# A nanobody against a Brachybacterium DUF7426 protein

A lone glutamine offers hydrogen bonds in a mostly helical site rich in leucines and valines. The site belongs to the target, a DUF7426 family protein from Brachybacterium massiliense, and the binder is a 124-residue nanobody. All structures and binding effects here are computed, with none measured in a laboratory.

Target sequence: MKDLSAFAADTLDINLGRGRKVSIDPPSAADGAKLAALVTLGAAVATNDVNDGVNAIAQNLLKDLDTEGLHRLAVGDAYDTMLEQGWPGKDVETVCTYATYYWTFGEDTADQILESREKGPRGKLRRRGRN

Starting binder: QVQLQESGGGLVQAGGSLRLSCTVSGRLSSTSALGWFRQAAGKGREFVAAMRWSDGTTYHTDSVKGRFTISKDSAKNTMYLQMNSLKPEDTAVYYCAHQYVLFGELLENVINNWGQGTQVTVSS

Structure prediction before any mutation:
């Protein structure tokens, strides 16, 4: 029997401080495929590559997907932990966003994306590197 | 598919104000955003502003920042665009659109449906 245990996916462990810690299991293959599709859609939007075909795929992907469904794709059962502990919505969104990019691209890219969003155009984010 | 109906367009002098309304028929989800686009004669449709329906987070293009304010009345299922300090360059047909927000990011060019449009004309 070939031993591949050294290559198995590990949990993503996140600490936001103030007692907000969570361990996130790798997504199932099916959930990972949906995450990859959502990230691909985001990339197409960012590069202005949304044609009628991409838009139709997006409508299919999004038609039955609410915020809870998005969060559960990204973090699985860790979502229940965050809800039970009463995490602020912003913190839940930060973790789910990070996890999405972490599972799709790995740590370095997820770190870079989160940092660039702190410089975004709206709300609590800074306007740097946009427009 | 969500149905969208704009109203409130008209003729106004430069420096004036208008408020546009977009009434929604159908169900919006927690991933929904409602947006405003505009199209000047001979030009493409451009993004103006949007609001994530669940929490009221707003998004604006730079050219209208500080002059246009987006708001909603959830009981009436209606979004508003308050346009102040209007300029002739703001003359366009304004469209309401059903858009999406994923993980805090507006999917600007992913559109479920459009409204019919309302004309805004700003004279000198």
């Amino acid at each position: 029997m070939k031993d591949l245990s050294a290559f198995a996916a590990d949990t993503l462990d996140i600490n936001l401080g103030r007692g907000r810690k969570v361990s996130i299991d790798p997504p199932s293959a099916a959930d990972g495929a949906k995450l990859a599709a959502l990230v691909t859609l985001g990339a197409a939007v960012a590069t202005n590559d949304v044609n009628d075909g991409v838009n139709a795929i997006a409508q299919n992907l999004l038609k039955d997907l609410d915020t809870e469904g998005l969060h559960r794709l990204a973090v699985g059962d860790a979502y229940d932990t965050m809800l039970e502990q009463g995490w602020p919505g912003k913190d839940v969104e930060t973790v789910c966003t990070y996890a999405t990019y972490y599972w799709t691209f790995g740590e370095d890219t997820a770190d870079q994306i989160l940092e660039s969003r702190e410089k975004g155009p709206r709300g609590k984010l800074r306007r740097r590197g946009r427009n | 598919q969500v149905q969208l109906q704009e109203s409130g367009g008209g003729l106004v002098q430069a420096g004036g104000s208008l408020r546009l309304s977009c009434t929604v028929s159908g169900r919006l989800s927690s991933t929904s955003a409602l947006g405003w686009f505009r199209q000047a004669a001979g030009k493409g449709r451009e993004f103006v502003a949007a609001m994530r329906w669940s929490d009221g987070t707003t998004y604006h293009t730079d050219s209208v920042k500080g002059r246009f304010t987006i708001s909603k009345d959830s009981a009436k299922n209606t979004m508003y665009l308050q346009m102040n300090s209007l300029k002739p360059e703001d003359t366009a047909v304004y469209y309401c659109a059903h858009q999406y927000v994923l993980f805090g990011e507006l999917l600007e060019n992913v559109i479920n449906n459009w409204g019919q449009g309302t004309q805004v004309t700003v004279s000198s």

Numbering runs sequentially along each chain, with no antibody scheme, making that glutamine Q59. Each mutant is built on the working design, the best binder so far, and compared with it.

## CDR1 and the edges of the site

Does S30D/T31I/N109Q strengthen the binder's hold? Binder S30 hydrogen-bonds to target T67, T31 bonds to the target's L65 backbone and touches D66, and N109 bonds to target N48 and touches V50.

Prediction: Yes, binding strengthens, and this becomes the working design. D30 and Q109 keep the same hydrogen-bond partners, while I31 trades its bond for packing along target L65 to T67. Closer packing may outweigh the like charges of D30 and target D66, but no single mutation can be credited.

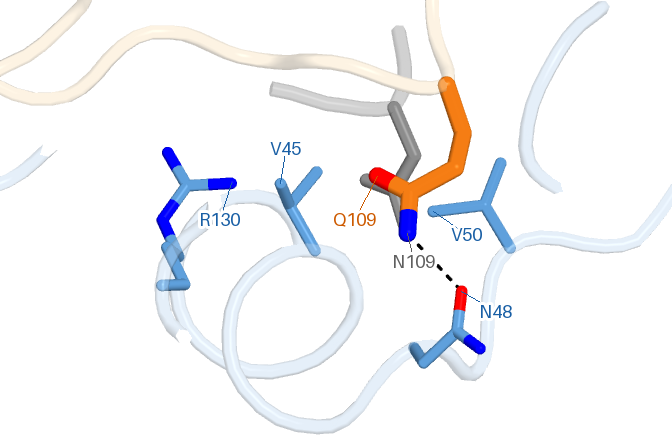
N109Q, with the old side chain gray, the new one orange, and target V45, N48, V50 and R130 blue. Dashes in these pictures mark polar contacts in a single prediction; the discussion ignores those that don't recur across predictions.

Does I31L/Y100I/G104D give better affinity than the working design has? Binder I31 lies along target L65 to T67, Y100 rests on target L62, and G104 has no steady partner.

Prediction: No, affinity is about equal, so the working design stands. The binder shifts, L31 reaches target L62 and L70, I100 still meets L62, and D104 grazes target E93 and T97. New packing may offset losses such as Q109's bond to target N48.

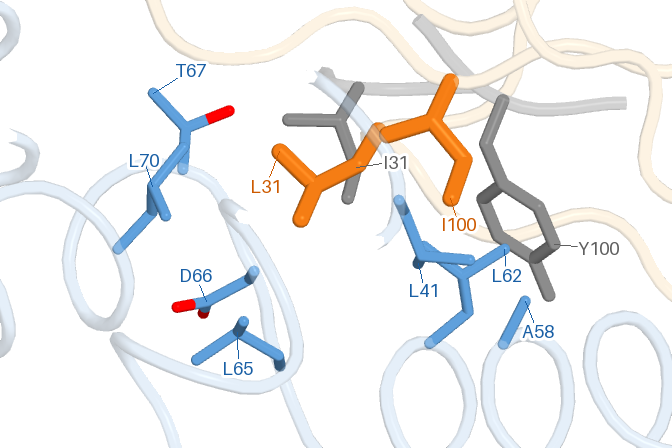
I31L and Y100I among target residues including L62, L65, D66 and L70.

I31T: keep or toss, binding-wise? This restores the starting residue where isoleucine lies along target L65 to T67.

Prediction: Either. Binding is about unchanged, and I31 stays. Threonine regains its bond to the target's L65 backbone, apparently a fair trade for packing. The earlier gain therefore probably owes more to S30D, N109Q or both.

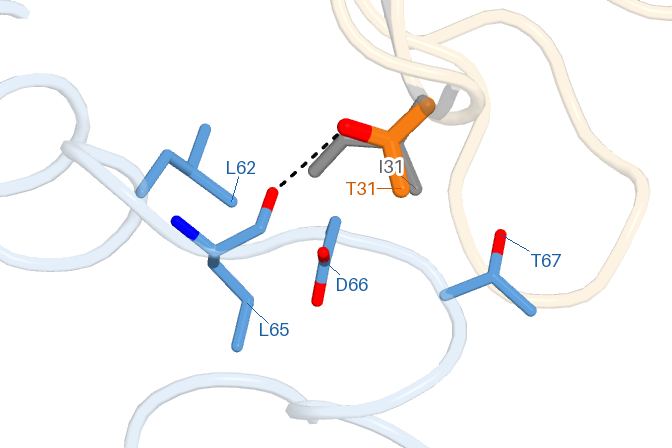
I31T beside target L62, L65, D66 and T67.

Would you expect S29T to help the binder engage? S29 bonds to the target's L65 backbone and touches D66.

Prediction: Yes, it should help, and it is carried forward. T29 keeps the bond and now lies against target D64, L65 and D66, while binder Y100 regains a bond to target Q59. Threonine's extra methyl group probably adds packing without sacrificing the hydroxyl.

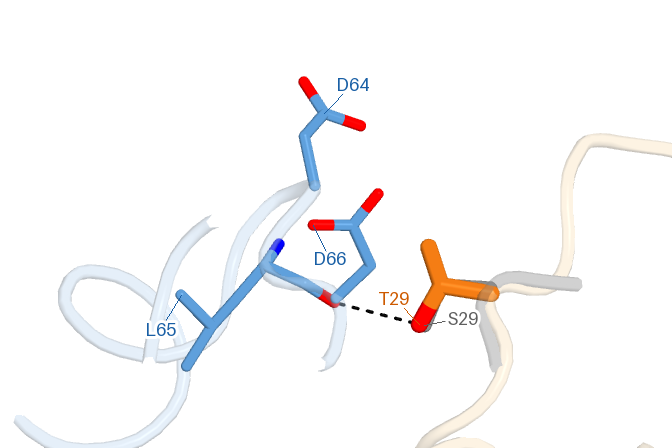
S29T beside target D64, L65 and D66.

## CDR3 and the helical face

Would Y100S/L107Q be a stronger or a weaker candidate? Binder Y100 bonds to target Q59 and leans on L62, while L107 covers target L41 and V45.

Prediction: Much weaker, it seems, and it is dropped. No reliable pose emerges, so the new contacts are unknown. Putting two polar side chains against hydrophobic helix surfaces plausibly costs too much packing.

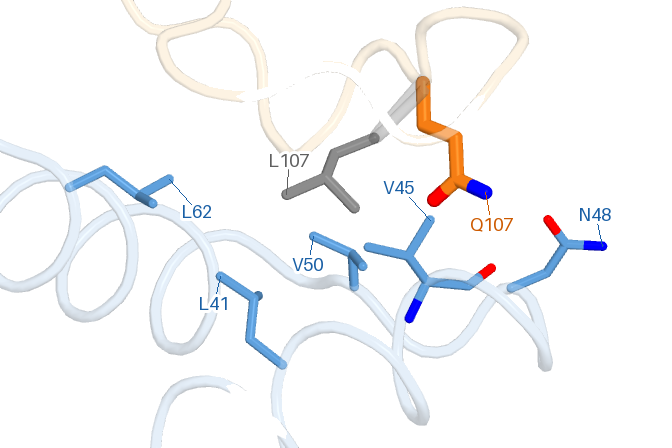
L107Q laid onto the earlier design's pose, near target L41, V45, V50 and L62.

Briefly: R52K/Y100L/N112S and binding? Binder R52 grazes target T67, Y100 rests on target L62, and both Y100 and N112 bond to target Q59.

Prediction: Impairs it greatly, so the working design stands. The binder cannot be placed with confidence. Lost hydrogen bonding to target Q59 might contribute, but the three mutations cannot be separated.

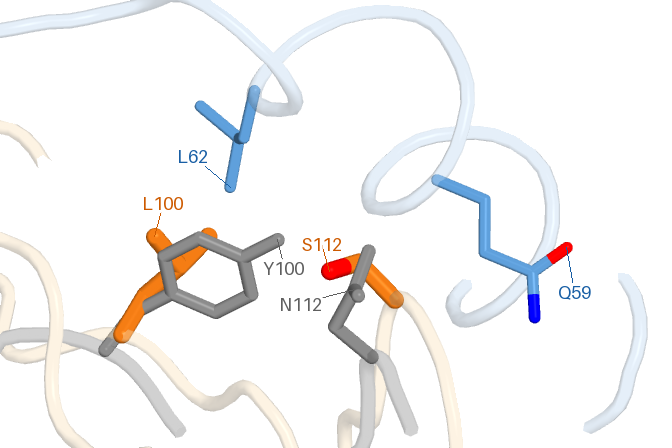
Y100L and N112S beside target Q59 and L62.

Does E105Q/V110I strengthen the binder's grip? E105 has no steady partner, and V110 touches target A58.

Prediction: Yes, binding strengthens, and both are kept. Q105 bonds to the target's G42 backbone, and I110 reaches target L41, V45, V50, N55 and A58. A new hydrogen-bond donor and a better-filled hydrophobic patch may both help. Binder Y100 loses its bond to target Q59, suggesting that bond is dispensable.

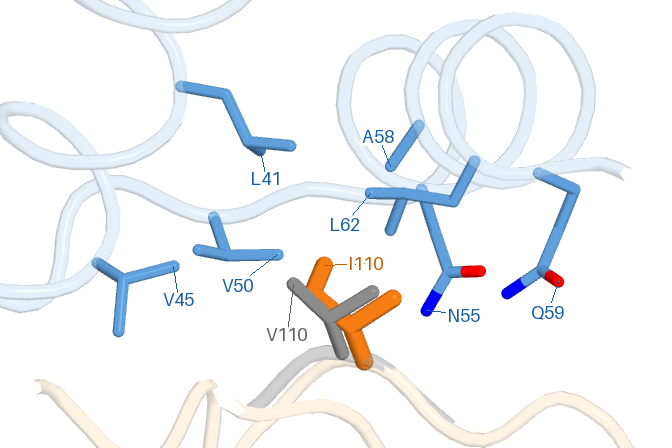
V110I among target residues including L41, V45, V50, N55 and A58.

Does F103M/L107Y/I111P give better affinity than the working design has? Binder F103 nestles among target L38, V39, L70 and T100. L107 covers target L41 and V45, and I111's backbone bonds to target Q59.

Prediction: No, far poorer affinity, and it is discarded. No dependable pose is found. Proline removes a backbone NH and constrains the loop, while the other mutations reshape hydrophobic contacts, so any of them could be responsible.

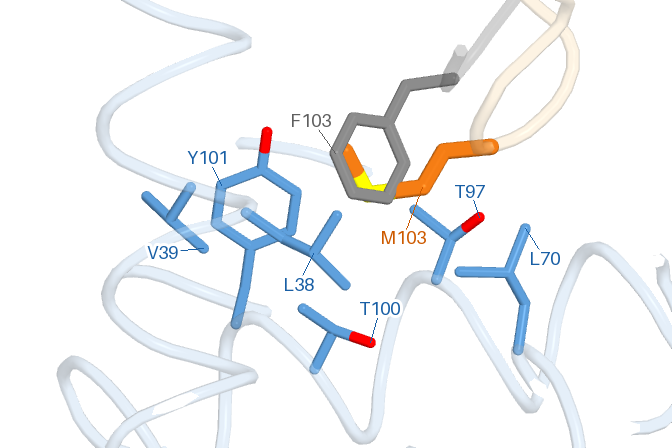
F103M among target residues including L38, V39, L70 and T100.

I111V: keep or toss? I111 meets target Q59 through a backbone hydrogen bond.

Prediction: Either. Binding is essentially unaffected, and I111 remains. Valine makes the same bond, which probably explains why trimming the side chain matters little.

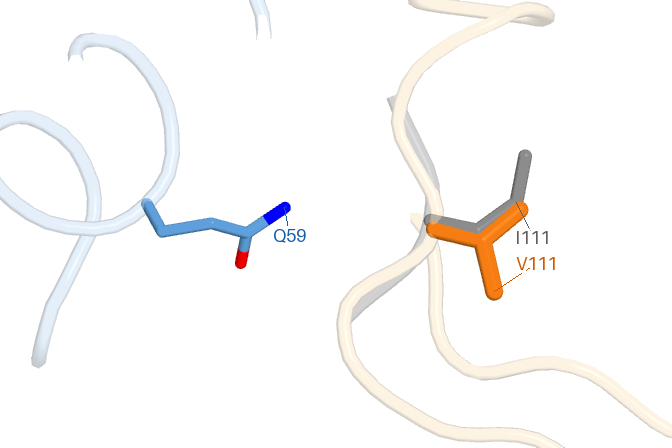
I111V beside target Q59.

## The target's D66 loop and Q59 flank

Would you expect I31T/N112G to help engagement? Binder I31 rests on target L65 and D66, while N112 now only brushes target Q59.

Prediction: No, it should hinder engagement severely, and neither is kept. T31 bonds to the target's L65 backbone and G112 still brushes Q59, but T29 loses packing on L65 and Q109 its backbone bond to target N55. Since I31T alone is neutral in an earlier design, suspicion falls on glycine, which may loosen CDR3.

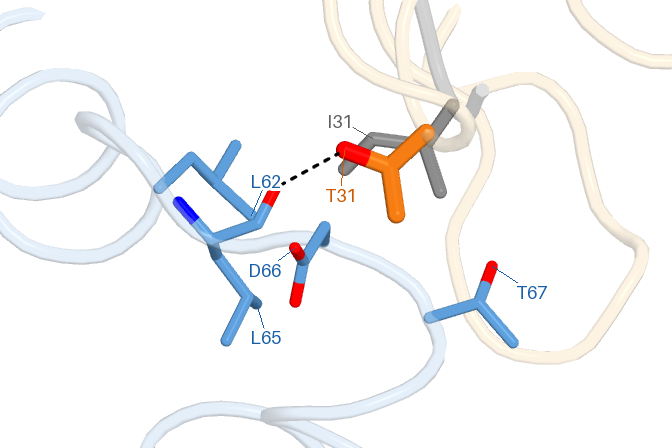
I31T near target L62, L65, D66 and T67.

Would D30N/Y100T make a stronger or a weaker candidate? Binder D30 bonds to both the backbone and side chain of target T67, and Y100 leans on target L62.

Prediction: Far weaker, it seems, so it is set aside. The modelled pose is unreliable. Asparagine may upset the bonds to target T67, or threonine may be too short to cover L62.

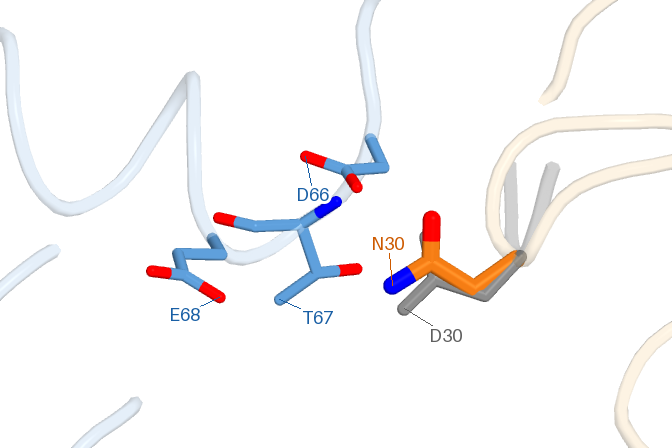
D30N laid onto the earlier design's pose, beside target D66, T67 and E68.

Briefly: D30E/N112E and binding? D30 bonds to and rests against target T67, while N112 brushes target Q59.

Prediction: Impairs it greatly, and the working design stands. The binder shifts, E30 merely grazes target D66 and T67, and E112 hardly meets target Q59. Glutamate may be too long for the bonds aspartate makes, though the added charge at 112 could also hurt.

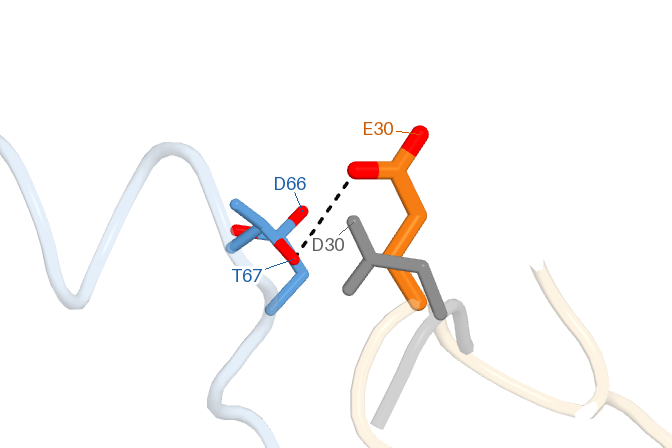
D30E beside target D66 and T67.

Does Y100H/N112A strengthen the binder's hold? Y100 leans on target L62, and N112 makes only glancing contact with target Q59.

Prediction: Yes, binding strengthens, and both join the working design. H100 and A112 make much the same contacts as before, while L107 gains target L62 and Q109 loses its backbone bond to target N55. These small changes do not clearly explain the gain.

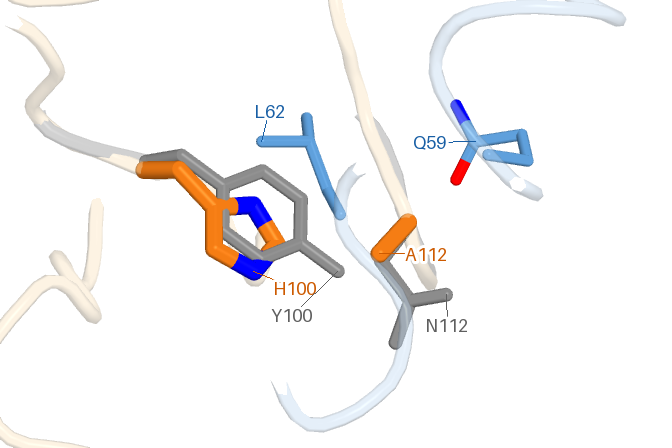
Y100H and N112A beside target Q59 and L62.

## The target helix from L38 to V45

Does L102E give better affinity than the working design has? L102 sits against target L38.

Prediction: No, far poorer affinity, so leucine stays. No trustworthy pose emerges. The likely cost is pulling a charged carboxylate out of water and into a leucine-rich surface.

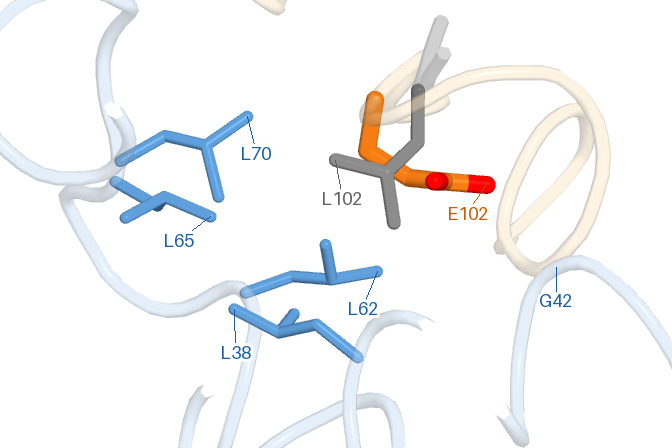
L102E laid onto the earlier design's pose, near target L38, L62, L65 and L70.

L102V/F103L/L106D: keep or toss? Binder L102 touches target L38, F103 sits among target L38, V39, L70 and T100, and L106 grazes target V45.

Prediction: Toss; binding worsens sharply. The binder's placement is uncertain. Smaller side chains may leave the hydrophobic patch underfilled, and aspartate brings charge near target V45, but their shares are unknown.

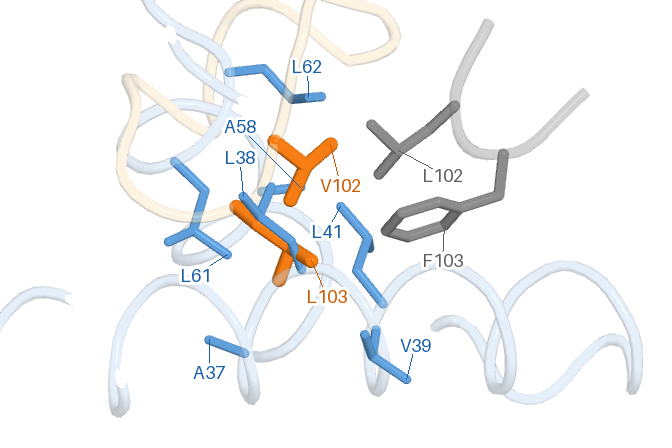
F103L and L102V with target residues including L38, V39, L41 and L62.

Would you expect L34I/L107F to help the binder engage? L34, in CDR1, has no steady target contact, while L107 covers target L41, V45 and L62.

Prediction: No, engagement seems unaffected, and neither is adopted. I34 also lacks a steady partner, and F107 covers target L41, G42 and V45, while binder L102, F103 and Q105 each lose some packing. The ring seems to fit at its neighbours' expense.

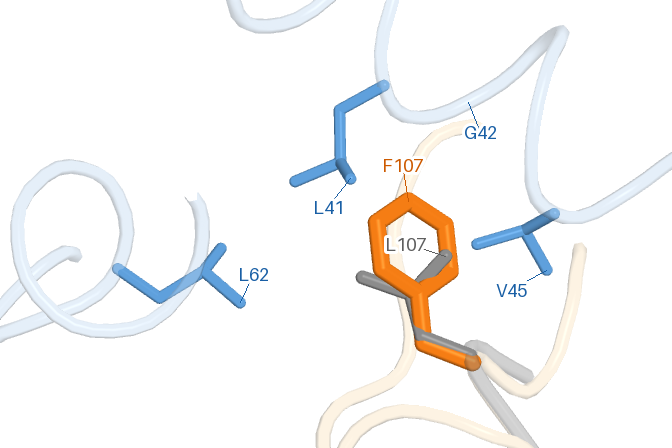
L107F beside target L41, G42, V45 and L62.

## The whole interface

The best design carries S29T/S30D/T31I/Y100H/E105Q/N109Q/V110I/N112A. It has a confidently modelled interface and is predicted to bind far better than the start.

Final binder: QVQLQESGGGLVQAGGSLRLSCTVSGRLTDISALGWFRQAAGKGREFVAAMRWSDGTTYHTDSVKGRFTISKDSAKNTMYLQMNSLKPEDTAVYYCAHQHVLFGQLLEQIIANWGQGTQVTVSS

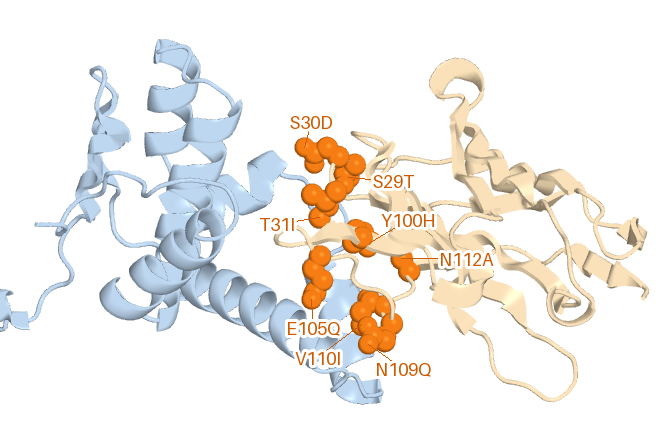
The final complex, with the target pale blue, the binder pale orange, and side chains that differ from the start as orange spheres.

What does this target want from a binder? The predictions favor hydrophobic CDR3 side chains across its helices: L102 and F103 around target L38, L107 over target L41, V45 and L62, and I110 by target V50 and A58.

Around that core they favor well-fitted polar groups. In CDR1, T29 and D30 bond to target L65 and T67, while position 31 accepts isoleucine or threonine. In CDR3, Q105 and Q109 bond to target G42 and N48, and either isoleucine or valine at 111 presents its backbone to target Q59. Histidine at 100, resting on target L62, does well paired with alanine at 112.

The clearest thing to avoid is negative charge at binder position 102. With less certainty, because these mutations come in combinations, the predictions also disfavor replacing D30 or F103, small polar residues at 100, glutamine at 107, proline at 111 and glycine at 112.